# Tuning a nanobody against a VOC domain protein

The starting design is a 120-residue nanobody modelled against a VOC domain-containing protein from Actinoplanes sp. TBRC 11911. Its CDR3 loop lies across a largely hydrophobic surface, while CDR1 and CDR2 rest along one strand and the framework reaches a helix near the target's C-terminus.

Target sequence: MQILRTLVRIVVDSLDDSLPLFEDLTDTTGIRFPYREWQIGIAQDFLLVQIPAGTGPAWVIQALCVVDELSETLQTLTDGGAEILRGPTDVPSGRNIIARHSDGMVIEYLLPNADMAKLLQTAG

Starting nanobody: DVQLVESGGGLVQPGGSLRLSCAASGDISDIVVMGWYRQAPGKQRELVATIASDGSTNYADSVKGRFTISRDNAKNTVYLQMNSLRPEDTAVYYCNALEMDEYLSLFHYWGQGTLVTVSS

Co-folded model of the target and the binder:
């Protein structure tokens, strides 16, 4: 089992200020959209969340780890004392597990399908 | 689940225009972004244009001023108007939809792709 790529979630004060910086750092065109009361921005491996002051959620997924295999991933998580919040289950991007680690971090583990893998990797 | 069906690809001369269509069906209530990606042979799939649920749009620098994304909410259809086409725009164009859930997981849905060839 290997972690092939790690995508991060970052809570920001201003998406208008932060997203252009990450677009420049990654040399990519970002995506921006509202979700509920939040504003979401994505540049490559960075997902930025603008949350209204004083209204932040108790938790968000802090990272997405792209893995090459889920059975060993699940075994490693449970052996390490993680709580499985969801999965393994089929999702549009492949199969995933969402786990709360013993330190309180919530991490998504994704085994991507072929289309998602092409988006995440340089085509050969 | 969500199904995406592209149409409108074809062969066009440099400087010409094409309009791509993507019809969405199924459980589309949680779709936050729709858009277009493209992939030339041997290259990475790259973002072309997006339209968010609030109507805001975004474009790759390489297509700004030439391509326009729009949405017909009544038909659940997204369009890409491609003007002033160049040979480097040659690619398979894929419709994409993004779904977000309460855990802030992102899920991608993909169409089958439609080929655009820009050649004299």
């Amino acid at each position: 089992m290997q972690i092939l790529r790690t995508l991060v979630r970052i809570v920001v004060d201003s998406l208008d200020d932060s997203l252009p910086l990450f677009e420049d750092l990654t040399d990519t065109t970002g995506i921006r959209f509202p979700y509920r009361e939040w504003q979401i921005g994505i540049a490559q491996d960075f997902l930025l969340v603008q949350i209204p002051a004083g209204t932040g959620p108790a938790w968000v997924i802090q990272a997405l780890c792209v893995v090459d295999e889920l059975s060993e991933t699940l075994q490693t998580l449970t052996d390490g004392g993680a709580e499985i919040l969801r999965g393994p289950t089929d999702v549009p991007s492949g199969r995933n597990i969402i786990a709360r680690h013993s330190d309180g971090m919530v991490i998504e583990y994704l085994l991507p399908n072929a289309d998602m893998a092409k988006l995440l990797q340089t085509a050969g | 689940d969500v199904q995406l069906v592209e149409s409108g690809g074809g062969l066009v001369q440099p400087g010409g225009s094409l309009r791509l269509s993507c019809a969405a069906s199924g459980d589309i209530s949680d779709i936050v972004v729709m858009g277009w990606y493209r992939q030339a042979p041997g290259k990475q799939r790259e973002l072309v244009a997006t339209i968010a649920s609030d109507g805001s749009t975004n474009y790759a620098d390489s297509v700004k001023g030439r391509f326009t994304i729009s949405r017909d909410n009544a038909k659940n259809t997204v369009y890409l108007q491609m003007n002033s086409l160049r040979p480097e725009d040659t690619a398979v164009y894929y419709c994409n939809a993004l779904e977000m859930d309460e855990y802030l997981s992102l899920f991608h849905y993909w169409g089958q792709g439609t080929l655009v060839t820009v050649s004299s």

Numbering is sequential along each chain, not an antibody scheme. The binder's V32, V33, T50 and A52 gather around target I31 and F33. In CDR3, M100 and L104 meet target Y35, and Y103 reaches target W59. All structures and binding changes here are computer predictions, not lab measurements.

## The base of CDR3

Round 1 makes H108G, which is predicted to leave the nanobody better able to bind. The histidine rests against target M116 and L119, whereas glycine only grazes that helix. New contacts form around it: binder Y37 meets target T122, binder L98 meets target L119, and binder R45 approaches the similarly charged target K118. Removing the side chain may let the nanobody settle closer. This design becomes the parent, the base for further mutations.

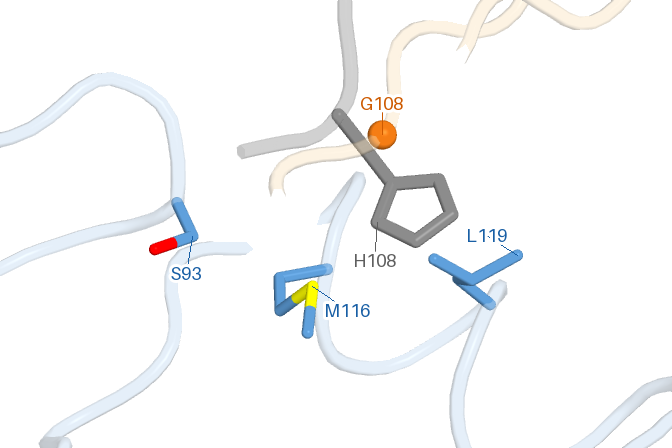
H108G near target S93, M116 and L119, with the old side chain gray, the new one orange and target residues blue. Dashes in these pictures mark polar contacts in a single prediction; the text goes by what most predictions agree on, which may be fewer bonds.

Round 2 tries G108M, and predicted binding moves downward. Methionine finds no stable partner, and the contacts just gained by binder Y37, R45 and L98 disappear. This fits the idea that bulk here holds the nanobody off the helix. The parent keeps its glycine.

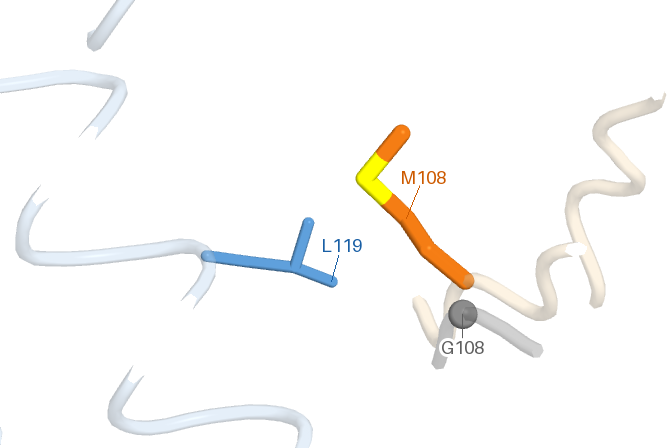
G108M beside target L119.

Round 3 tests E99S, and the computed verdict is a loss. The glutamate only brushes target P92, and serine has no lasting contact at all. So small a difference does little to explain the result, and the mutation is dropped.

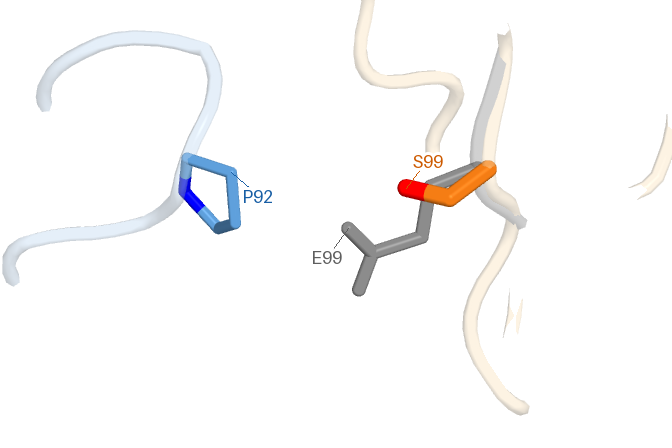
E99S beside target P92.

## The central hydrophobic surface

Round 4 pairs M100V with Y103I, a variant expected to be far less able to bind. Methionine spans target F33, Y35 and I40, but the shorter valine reaches only Y35. Isoleucine keeps the tyrosine's contacts with target W59 and I61 and adds I98. Either the lost reach or the lost aromatic ring could be responsible, and neither mutation is kept.

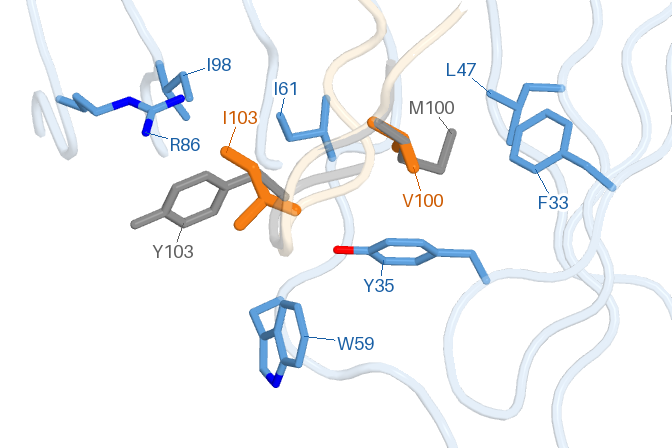
M100V and Y103I among target residues including F33, Y35, W59, I61 and I98.

Round 5 combines V33Y and Y103L, sending predicted binding sharply downward. Binder position 33 still touches target I31 and F33, and position 103 still touches target W59 and I61, so the contacts offer no clear cause. Both variants lacking Y103 fare badly, which hints that its ring matters, though each carries a second mutation. The parent stands.

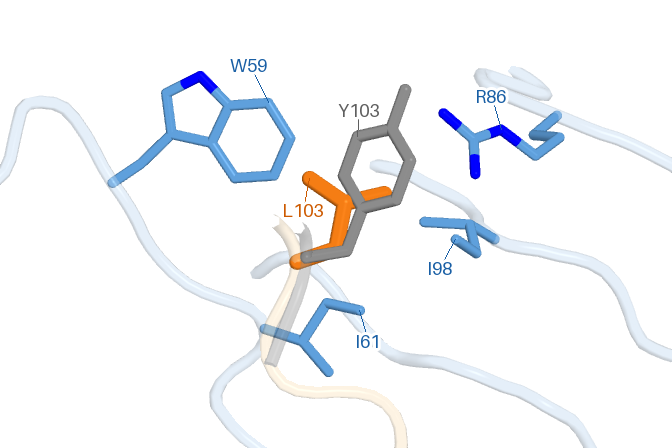
Y103L with target W59, I61, R86 and I98.

Round 6 tests A52R, and the modelled verdict is a large loss. The small CDR2 alanine sits against target F33, while arginine lies against target I31 instead. Binder V33, L106 and Y109 also lose contacts, suggesting that a long, charged side chain here disturbs the wider fit. Alanine stays.

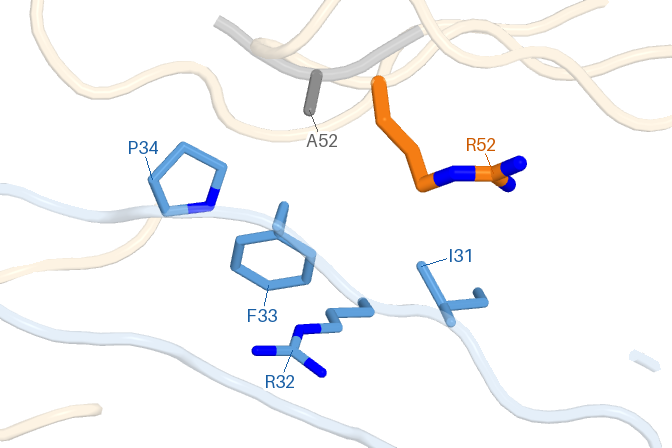
A52R along target I31, R32, F33 and P34.

Round 7 makes L106I, which is predicted to leave the nanobody less able to bind. Leucine touches target I42, and isoleucine trades that for target F33. The two are equal in size and both hydrophobic, so the position of the branch probably matters. The parent keeps leucine.

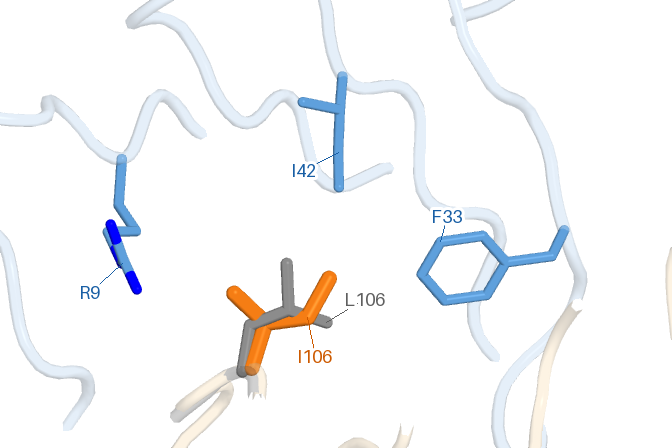
L106I with target R9, F33 and I42.

Round 8 tries M100I, and computed binding stays about level. Isoleucine preserves the methionine's contacts with target F33, Y35 and I40, as the valine of round 4 does not. The site seems to accept a branched side chain with enough reach. With no clear gain, methionine remains.

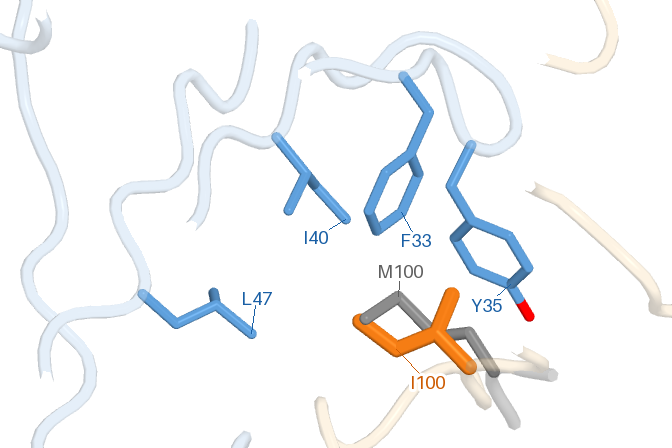
M100I with target F33, Y35, I40 and L47.

## CDR2 and the flanks of CDR3

Round 9 tests S56R, and the predicted verdict is a gain. Serine hardly reaches target R32, whereas arginine lies against it. That brings two positive charges together, but arginines can stack their flat ends and pack their long stems, which may outweigh the repulsion. S56R joins H108G in the parent.

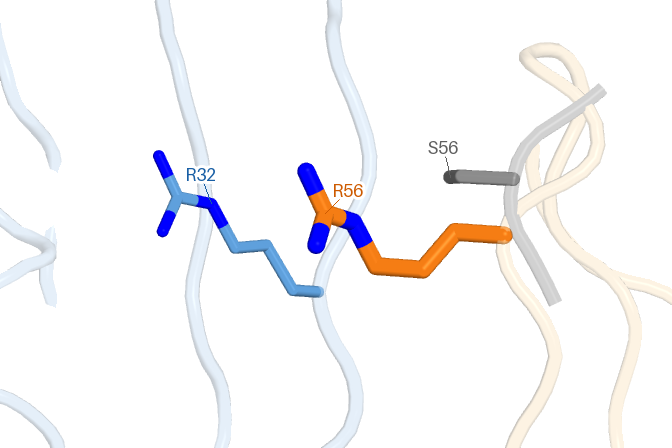
S56R beside target R32.

Round 10 pairs N96Y with D101L, and the variant is expected to be much less able to bind. Tyrosine makes fuller contact with target L119 than asparagine does. Leucine meets target P92, but the aspartate's backbone hydrogen bond to target Y35 is gone. Binder R45 also loses its contact with target K118 and its backbone bond to target A123. The added packing may be poor compensation for those bonds, and both mutations are discarded.

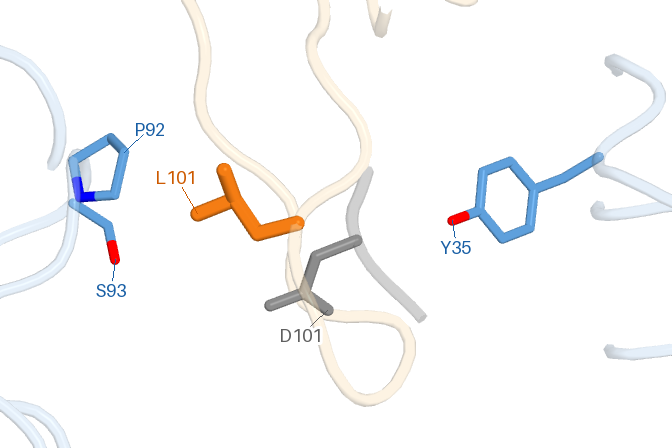
D101L with target Y35, P92 and S93.

Round 11 tries G108N, and predicted binding falls. Like glycine, asparagine only skims the target, here at P92 and M116. However, binder Y37, R45 and L98 lose their respective contacts with target T122, A123 and L119. As with histidine and methionine, a side chain seems to hinder seating at the helix, so glycine stays.

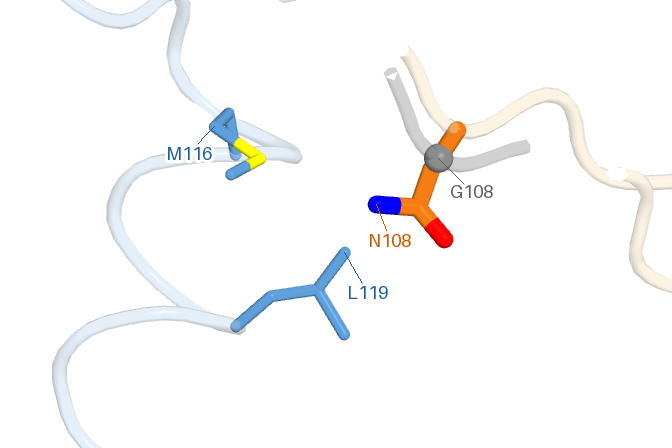
G108N near target M116 and L119.

Round 12 tests T50R with R56K, and the computed verdict is neutral. Arginine at 50 keeps the threonine's contact with target I31 and adds a hydrogen bond to the backbone of target T29. Lysine at 56 largely lets go of target R32, and binder D101 and E102 lose backbone bonds to target Y35. Gains and losses may cancel, and the parent is unchanged.

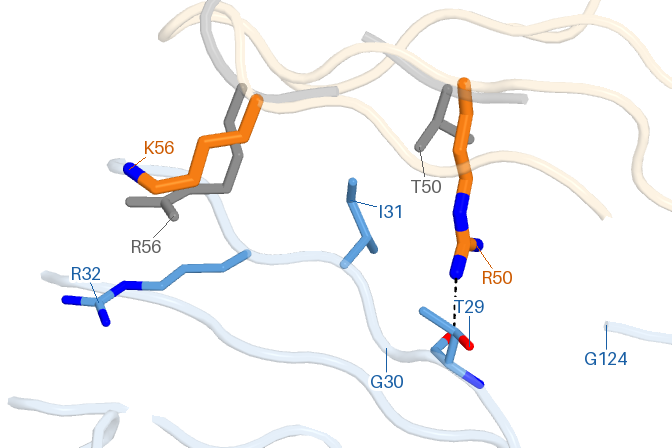
T50R and R56K with target T29, G30, I31, R32 and G124.

Round 13 combines N58T and E99L, which are predicted to leave the nanobody better able to bind. Threonine does what asparagine does, touching target T29 and hydrogen bonding to the backbone of target G30. Leucine gives up the glutamate's faint contact with target P92. Elsewhere, binder L47 gains target I31 and binder F107 loses target V91. These shifts do not clearly explain the gain or show which mutation supplies it. Both enter the parent.

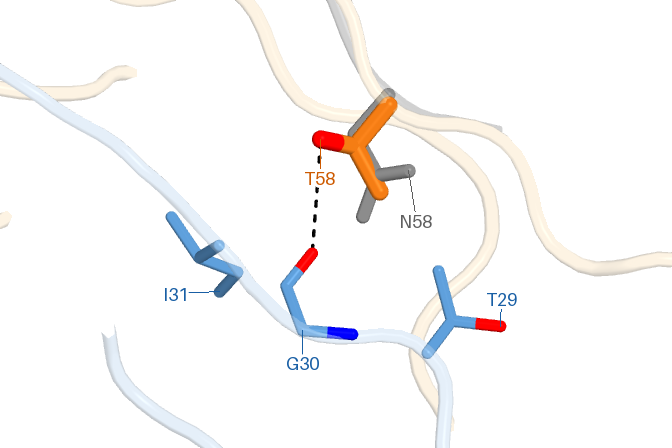
N58T along target T29, G30 and I31.

Round 14 pairs R56W with G108N, and modelled binding drops steeply. Tryptophan still lies against target R32, and asparagine touches target L119 more firmly than glycine does. Yet binder Y37 and R45 again lose their hold on target T122 and A123. This echoes G108N alone in round 11, though the tryptophan's share of the loss is unknown. Neither is kept.

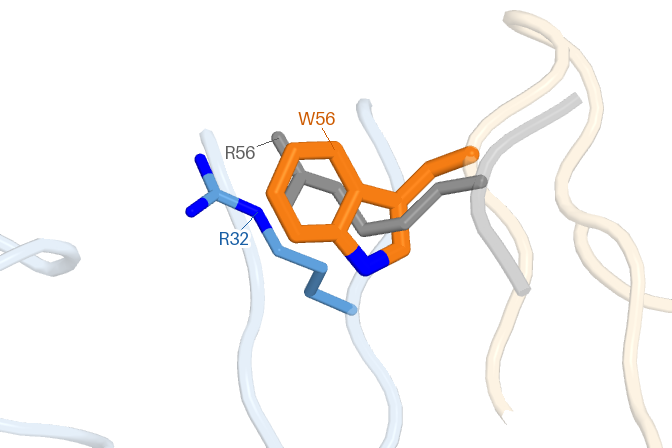
R56W beside target R32.

Round 15 tests F107L, and the predicted verdict is a loss. Both side chains contact target P92 and S93, and binder L104 even gains a backbone hydrogen bond to target R9. Aromatic rings often stack well on proline, so leucine may simply cover the same spot less effectively. Phenylalanine stays.

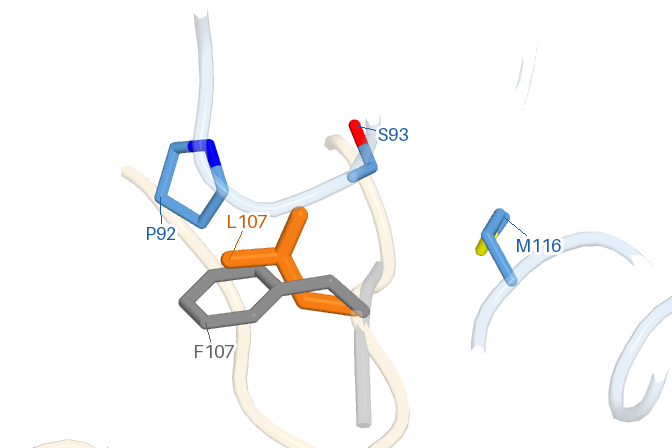
F107L with target P92, S93 and M116.

## The whole interface

The best design is the parent from round 13, carrying S56R, N58T, E99L and H108G. It is predicted to bind far better than the starting nanobody, and its interface is modelled with confidence.

Final nanobody: DVQLVESGGGLVQPGGSLRLSCAASGDISDIVVMGWYRQAPGKQRELVATIASDGRTTYADSVKGRFTISRDNAKNTVYLQMNSLRPEDTAVYYCNALLMDEYLSLFGYWGQGTLVTVSS

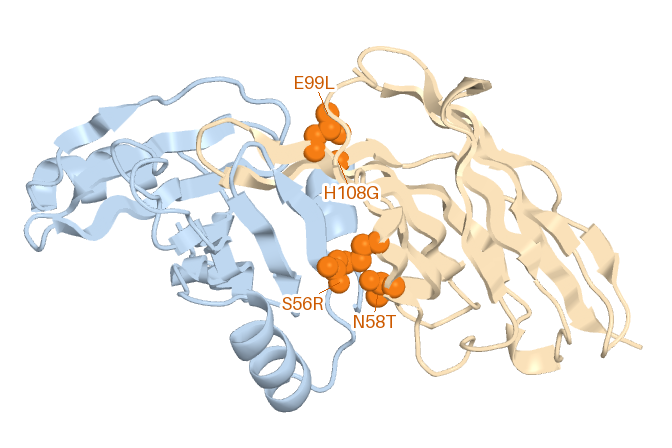
The final complex, with the target pale blue, the binder pale orange and side chains that differ from the start as orange spheres.

The predictions favor a binder that covers the target's hydrophobic surface with well-fitted CDR3 side chains. That means methionine or isoleucine at 100 for target F33, Y35 and I40, leucine at 106 for target I42, and phenylalanine at 107 for target P92. Tyrosine at 103, against target W59, looks worth keeping, though it is only changed in pairs. Hydrogen bonds from the CDR3 backbone to target Y35 and from binder S105 to target E108 accompany this packing.

Along the target strand, the predictions favor a small alanine at binder position 52 and an arginine at 56 that reaches target R32. Threonine at 58 and leucine at 99 are supported only together. At the helix they favor glycine at 108, which appears to let framework Y37 and R45 settle against the target's C-terminal end.

They argue against adding a side chain at 108, placing a long, charged one at 52, and assuming that similar hydrophobic residues are interchangeable. A new local contact is worth judging by what the rest of the nanobody gives up to make it.